Biochemist: The target is CutA, a divalent-cation tolerance protein from Hyphomicrobiales, and the binder is a nanobody.

Target sequence: MIDTDDPIRLIYSTFATIEDAERCGSALVTQKLAACVNILPRMISIYEWNAALSHEEEVVMIVKTRQAVLERALTALQDLHPYDTPALIVLDTVSVNPAYADWLRAQTRAS

Starting design: ELQLVESGGGLVQAGGSLTVSCAASGDTSGIKIMGWSRQAPGKERELVAEIGHRGATIYADTVKGRFTISRDNAKNTLYLQMNSLKPEDTAMYYCAARLSSRRASSKKHWGQGTQVTVSG

Predicted complex (target, then binder):
């Protein structure tokens, strides 16, 4: 059964360095804005900027949170993110196993 | 060009408090993240705290609950209130600023530092 009142959300973001991802991710978890973050330490980003094709090594961070704290998590992440236009892409979840969802909600309960 | 000037360091007894500040001047447009790092003799520079333009903060575990970072965007001034100081907090404290960037690496701009010495 999916809790439609407070669904679980993922935030996809990317960083230049593991250091920046770890600092931002730790802040979100410590402030209970995320239950955990997953950091994938190497990804290749290909995009066009100013009519030139760029190939960059970057870091992926996936934030596991819930709808009730989502706006606060996005606001904090945008403020602490070093990019002027960071990727902050919210992904919905079709289903989450109940024990994990319960744990996630407990980790993001406001003090 | 962006300039960062720290002030407020000094000698403090263990258990005491001290506020250091950092004034940013020159080309201050685009400053997104400001922070404090510190370097003790014989050790690597370590992050103490950071604050975003809208007030989101990060603290090192070693200072949580004792130190408070704040910034005054109108005055382009960064503060670090340090309470319950320990001898282990003795270090040169450096102000840093990061401009917003779309590139993989943006250079930190550093001040010259202010010395904090905790006796005791």
């Amino acid at each position: 059964m999916i809790d439609t009142d407070d669904p679980i959300r993922l935030i996809y973001s990317t960083f230049a360095t593991i250091e920046d991802a770890e600092r931002c991710g730790s802040a979100l978890v410590t402030q209970k804005l995320a239950a955990c973050v997953n950091i994938l330490p190497r990804m290749i980003s290909i995009y066009e900027w100013n009519a030139a094709l760029s190939h960059e090594e970057e870091v992926v961070m996936i934030v596991k949170t819930r709808q009730a704290v989502l706006e606060r998590a996005l606001t904090a992440l945008q403020d602490l993110h070093p990019y002027d236009t960071p990727a902050l892409i919210v992904l919905d979840t079709v289903s989450v196993n109940p024990a994990y969802a319960d744990w996630l909600r407990a980790q993001t309960r406001a003090s | 060009e962006l300039q960062l000037v720290e002030s407020g360091g000094g000698l403090v007894q263990a258990g005491g408090s001290l506020t250091v500040s950092c004034a940013a001047s020159g080309d201050t447009s685009g400053i997104k993240i400001m922070g404090w790092s510190r370097q003790a003799p014989g050790k690597e520079r370590e992050l103490v705290a950071e604050i975003g333009h809208r007030g989101a903060t990060i603290y090192a575990d070693t200072v949580k609950g004792r130190f408070t970072i704040s910034r005054d965007n109108a005055k382009n001034t960064l503060y670090l209130q340090m309470n319950s100081l320990k001898p282990e907090d003795t270090a040169m404290y450096y102000c840093a600023a990061r401009l917003s960037s779309r590139r993989a690496s943006s250079k930190k701009h550093w001040g010259q530092g202010t010395q904090v010495t905790v006796s005791g």

How does the nanobody sit?

Structural biologist: Its CDR2 lies against target helices around Arg23 and Asp79, with binder Glu50 forming a salt bridge to that arginine. CDR1 meets the target around His81, while CDR3 reaches target Asp20, Trp49 and Asp84. Numbering is sequential along each chain, with no antibody scheme. All these structures and outcomes are computed, and would need confirming by experiment.

Biochemist: With that design as the baseline, what does isoleucine in place of binder Thr57 do?

Structural biologist: Thr57, in CDR2, hydrogen-bonds through its backbone to target Gln31. Predicted affinity falls with the swap. Isoleucine keeps that bond, so the contacts don't explain the loss.

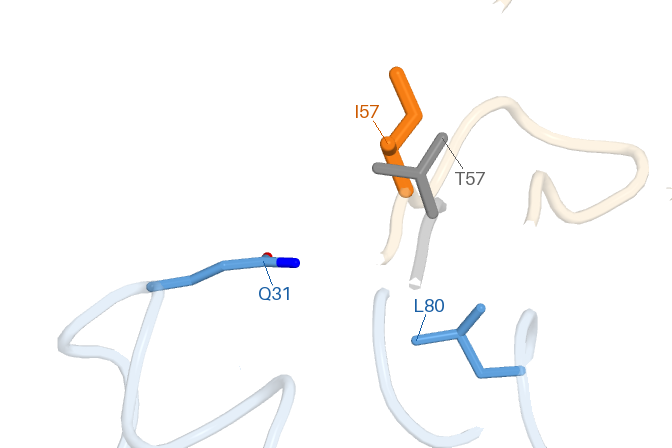
Isoleucine (orange) in place of binder Thr57 (gray), with target Gln31 and Leu80 (blue). In every panel, a dashed line is a polar contact in that particular model; only those that persist from model to model count as bonds in the text.

Biochemist: What about tyrosine in place of Gly52, with arginine in place of Ser100?

Structural biologist: CDR2's Gly52 grazes target Asp79 and Leu80, and CDR3's Ser100 rests against target Asp84. The pair is predicted to be severely damaging. No reliable pose emerges; either larger side chain might crowd the interface.

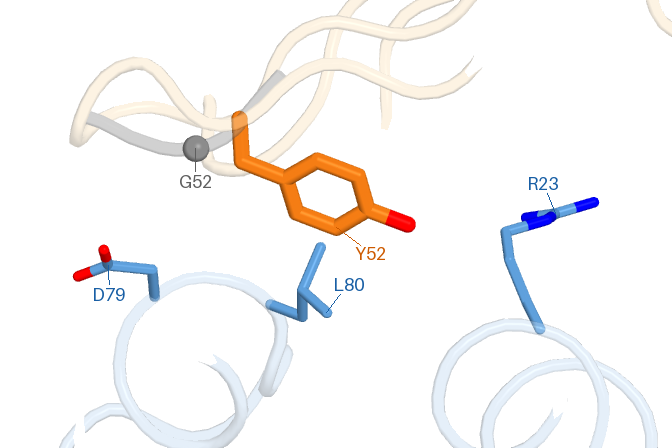
Tyrosine in place of binder Gly52, with target Arg23, Asp79 and Leu80.

Biochemist: And threonine in place of Lys32, with asparagine in place of Arg98?

Structural biologist: Lys32, in CDR1, hydrogen-bonds to the backbone of target Gln78, His81 and Tyr83. Arg98, in CDR3, forms a salt bridge with target Asp20, near the target's similarly charged Arg23. Computed binding goes down sharply. The complex becomes uncertain, and losing either polar anchor could be responsible.

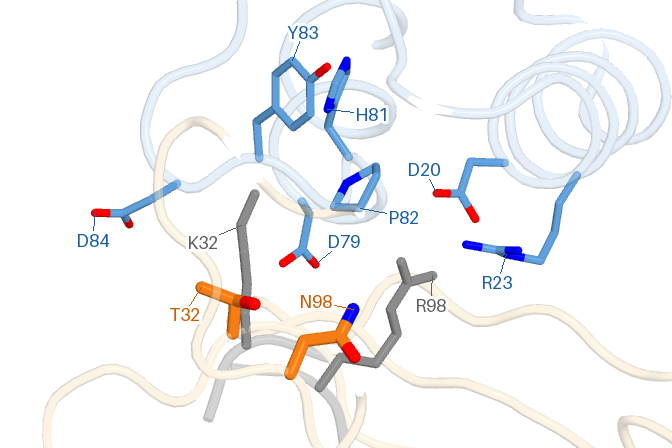
Threonine and asparagine in place of binder Lys32 and Arg98, with target Asp20, Arg23 and His81.

Biochemist: Suppose we have aspartate in place of both Ser100 and Arg103?

Structural biologist: In CDR3, Ser100 meets target Asp84, while Arg103 only brushes target Glu56 and Tyr83. This variant underperforms badly in silico. It has no dependable pose, perhaps because the added negative charges repel those target acids.

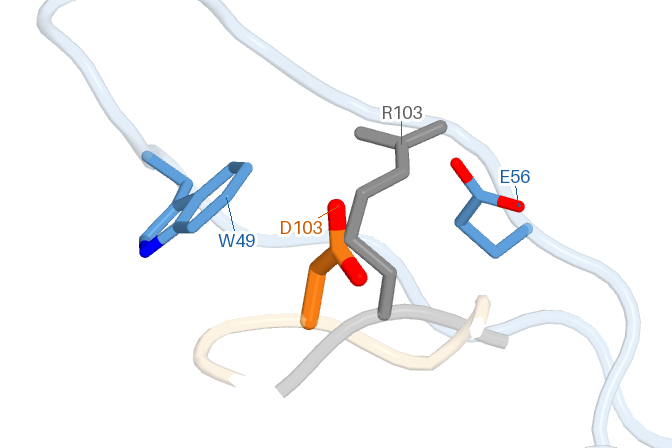
Aspartate in place of binder Arg103, with target Trp49 and Glu56.

Biochemist: How does phenylalanine in place of binder Lys32 fare?

Structural biologist: The lysine donates hydrogen bonds to the target backbone around His81. The variant is predicted to bind far worse. Its placement is uncertain, but a phenyl ring cannot supply those bonds, which probably matters.

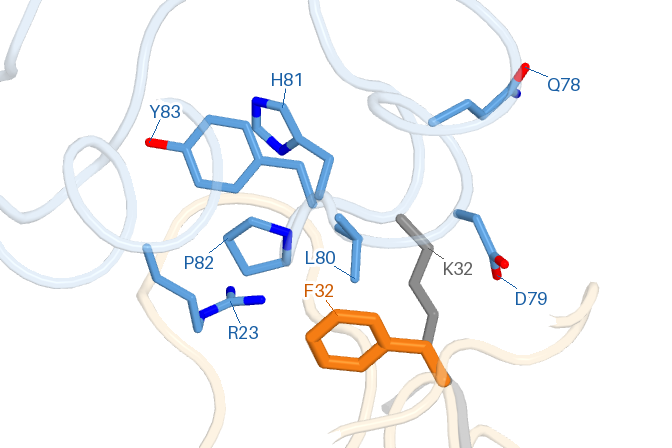
Phenylalanine in place of binder Lys32, with target Gln78, His81 and Tyr83.

Biochemist: And proline in place of Ala56?

Structural biologist: This CDR2 alanine nestles against target Ala76, Asp79 and Leu80, its backbone hydrogen-bonding to Asp79. Predicted affinity falls steeply, and no convincing pose remains. Proline lacks an amide hydrogen and restricts the backbone, so it may break that bond or distort the loop.

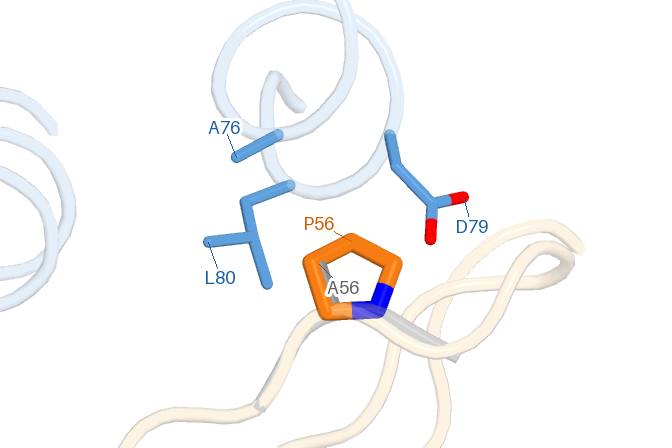
Proline in place of binder Ala56, overlaid on the baseline pose, with target Ala76, Asp79 and Leu80.

Biochemist: What happens with isoleucine in place of binder Arg103?

Structural biologist: The arginine makes only glancing contact with target Glu56 and Tyr83. The swap is predicted to be highly damaging, leaving no trustworthy pose. Such light contacts hardly explain that, though longer-range attraction to Glu56 may contribute.

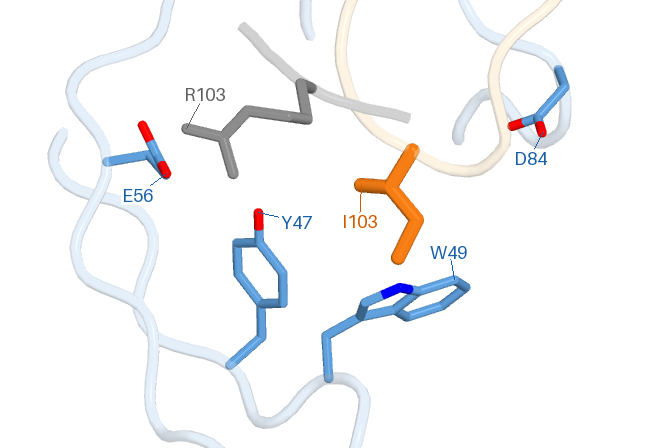
Isoleucine in place of binder Arg103, overlaid on the baseline pose, with target Tyr47, Trp49 and Glu56.

Biochemist: What about glycine in place of Ser100, with alanine in place of Ser101?

Structural biologist: Both CDR3 serines meet target Asp84, Ser100 by packing and Ser101 by a backbone-to-backbone hydrogen bond. This step is predicted to be advantageous and becomes the baseline. Ala101 bonds to the backbone of target Pro82 as well as Asp84, while Gly100 just skims them. Binder Lys32 trades its bond to target Tyr83 for packing, and binder Ile33 leaves Pro82. Glycine's flexibility may let the backbones pair more closely, but neither swap can be credited alone.

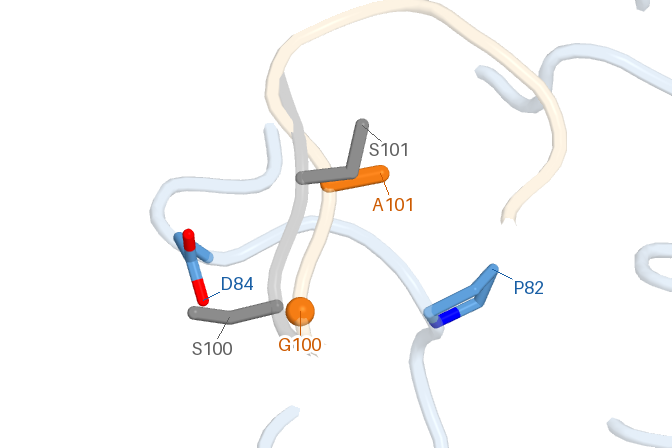
Glycine and alanine in place of binder Ser100 and Ser101, with target Pro82 and Asp84.

Biochemist: And arginine in place of His53, with glycine in place of Ala104?

Structural biologist: CDR2's His53 bonds through its backbone to target Asp79, and CDR3's Ala104 lightly touches target Ala16 and Tyr83. Computed binding goes up, so both swaps carry forward. Those contacts persist, and binder Lys32 regains its bond to Tyr83. Added positive charge near Asp79 or a more pliable CDR3 could be responsible.

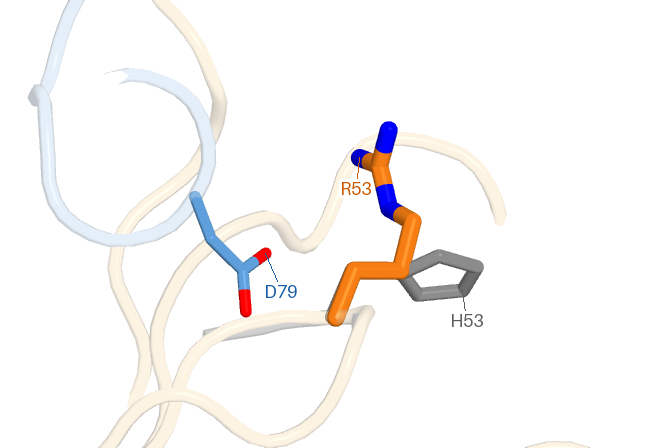
Arginine in place of binder His53, with target Asp79.

Biochemist: What does valine in place of Arg102 do?

Structural biologist: Arg102, in CDR3, lies against target Trp49. The swap is predicted to be tolerated, with essentially no change, and the baseline keeps arginine. Valine covers the same ring, suggesting this contact needs no charge.

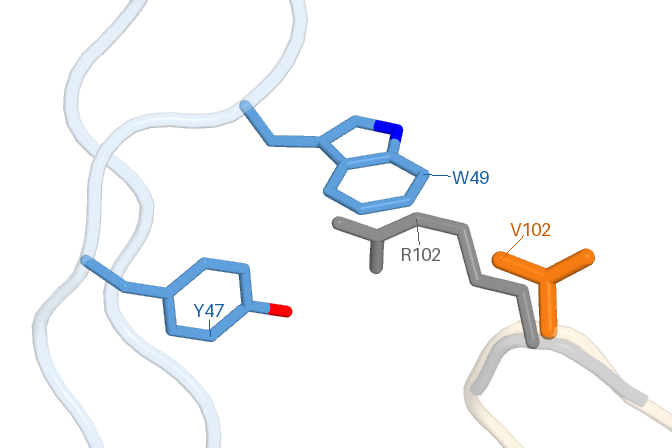
Valine in place of binder Arg102, with target Tyr47 and Trp49.

Biochemist: And tyrosine in place of Ile58?

Structural biologist: In the baseline, this CDR2 isoleucine sits against target Arg23, Ala27 and Leu80. Predicted affinity rises, and tyrosine is kept. It contacts target Arg23, Ser26 and Ala27, giving up Leu80, while binder Lys32 again loses its bond to target Tyr83. The broad ring plausibly covers this helix face better.

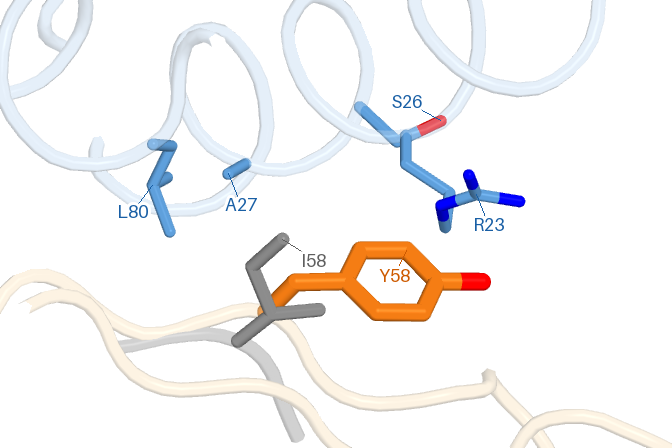
Tyrosine in place of binder Ile58, with target Arg23, Ser26, Ala27 and Leu80.

Biochemist: How about lysine in place of both Gly55 and Arg98?

Structural biologist: CDR2's Gly55 makes a backbone hydrogen bond to target Asp79, and binder Arg98 pairs with target Asp20 near Arg23. This step underperforms in silico. The lysines preserve those contacts, leaving the cause unclear; lost glycine flexibility or altered salt-bridge geometry are possibilities.

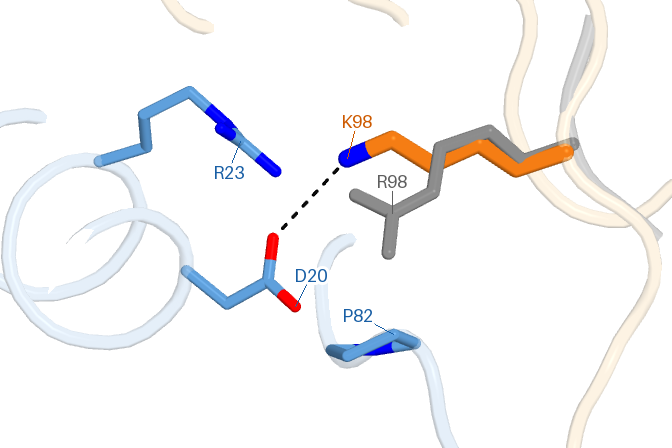
Lysine in place of binder Arg98, with target Asp20, Arg23 and Pro82.

Biochemist: What about phenylalanine in place of binder Thr57?

Structural biologist: Threonine still has its backbone bond to target Gln31. Computed binding stays about level, so the baseline stands. Phenylalanine retains the bond and adds packing against Gln31, apparently without net benefit.

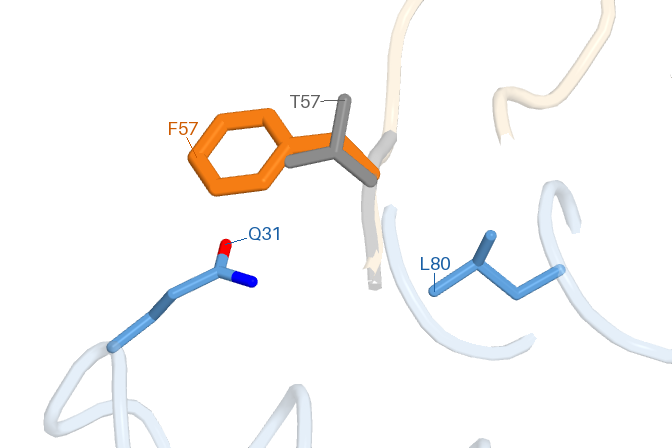
Phenylalanine in place of binder Thr57, with target Gln31 and Leu80.

Biochemist: And glutamate in place of binder Arg103?

Structural biologist: In this baseline, the arginine leans on target Tyr47. The variant is predicted to bind worse. Glutamate hydrogen-bonds to Tyr47, but reversing the charge near target Glu56 may cost more than that bond provides.

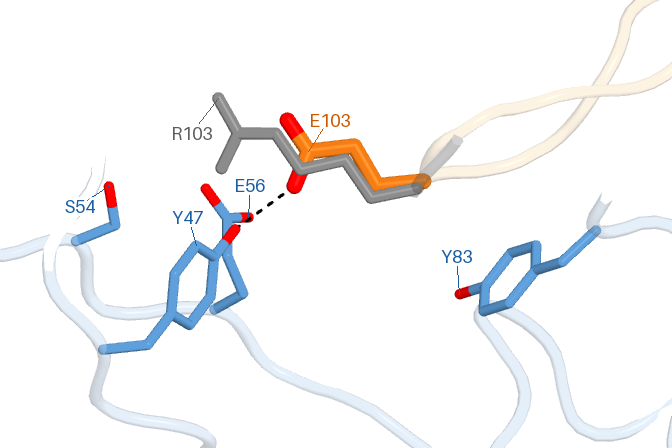
Glutamate in place of binder Arg103, with target Tyr47 and Glu56.

Biochemist: What does threonine in place of binder Lys32 do alone?

Structural biologist: Lysine now bonds to the backbone of target Gln78, Asp79 and His81, and lies against Tyr83. Predicted affinity falls dramatically. Threonine holds no lasting target contact, probably being too short to reach the carbonyls at that helix end, a natural site for a positive charge.

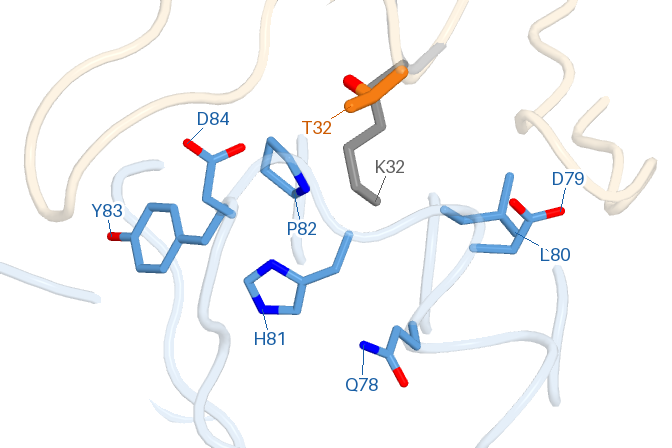
Threonine in place of binder Lys32, with target Gln78, Asp79, His81 and Tyr83.

Biochemist: And tryptophan in place of binder Arg103?

Structural biologist: Arginine's packing partner is again target Tyr47. Computed binding goes down. Yet tryptophan hydrogen-bonds to Tyr47 and packs against target Tyr47, Trp49 and Tyr83, so more contact need not help. Every replacement tried here removes the positive charge, which may be the common problem.

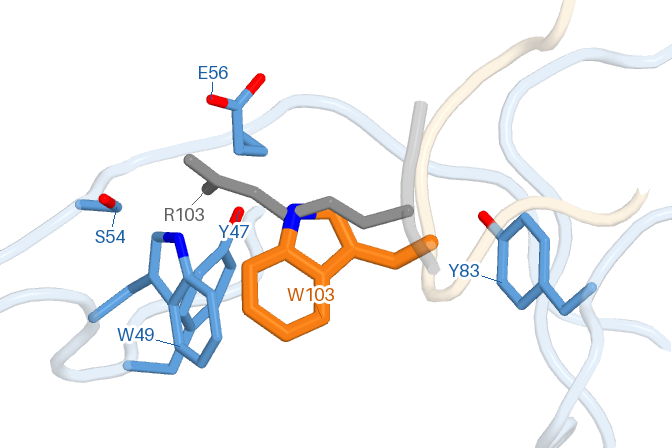
Tryptophan in place of binder Arg103, with target Tyr47, Trp49 and Tyr83.

Biochemist: What about valine in place of Lys32, with glycine in place of Ile33?

Structural biologist: In CDR1, Lys32 holds the target backbone around His81, and Ile33 touches target Leu80. The pair underperforms heavily in silico. Valine merely grazes target Asp79, His81, Pro82 and Asp84, and glycine makes no stable contact. Losing lysine could suffice, judging by the earlier steps, so glycine's share is unknown.

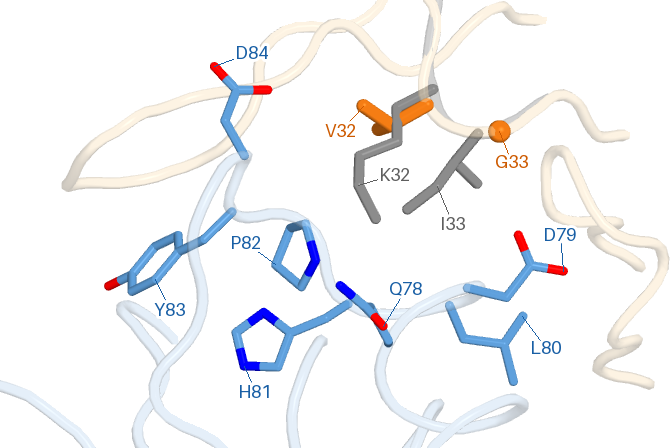
Valine and glycine in place of binder Lys32 and Ile33, with target Asp79, Leu80 and His81.

Biochemist: Which design comes out best overall?

Structural biologist: The one with arginine in place of His53, tyrosine in place of Ile58, glycine in place of Ser100 and Ala104, and alanine in place of Ser101. It is predicted to bind far better than the start, with a confidently modelled interface.

Final design: ELQLVESGGGLVQAGGSLTVSCAASGDTSGIKIMGWSRQAPGKERELVAEIGRRGATYYADTVKGRFTISRDNAKNTLYLQMNSLKPEDTAMYYCAARLGARRGSSKKHWGQGTQVTVSG

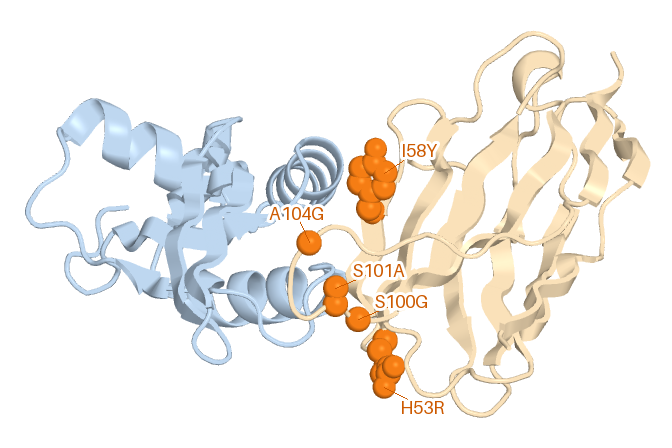
The final complex, with the target pale blue, the binder pale orange and the changed side chains as orange spheres.

Biochemist: So what does this target want from a binder?

Structural biologist: The predictions favor lysine at binder position 32, reaching the backbone of target Gln78, Asp79 and His81, and arginine at 103, beside target Tyr47. The binder backbone from 53 to 56 holds target Asp79, with a small alanine at 56. Binder Glu50 and Arg98 pair with target Arg23 and Asp20, though neither is tested alone.

They also favor tyrosine at binder position 58 against the target helix, and small residues at 100 and 101 for backbone pairing with target Pro82 and Asp84. Those small residues are supported only as a pair, as are binder Arg53 and Gly104. Binder position 102 accepts valine, and 57 accepts phenylalanine. On the binder, the predictions argue against replacing Lys32 or Arg103, proline at 56 and isoleucine at 57, and against the combinations of bulk at 52 and 100, acids at 100 and 103, or lysines at 55 and 98.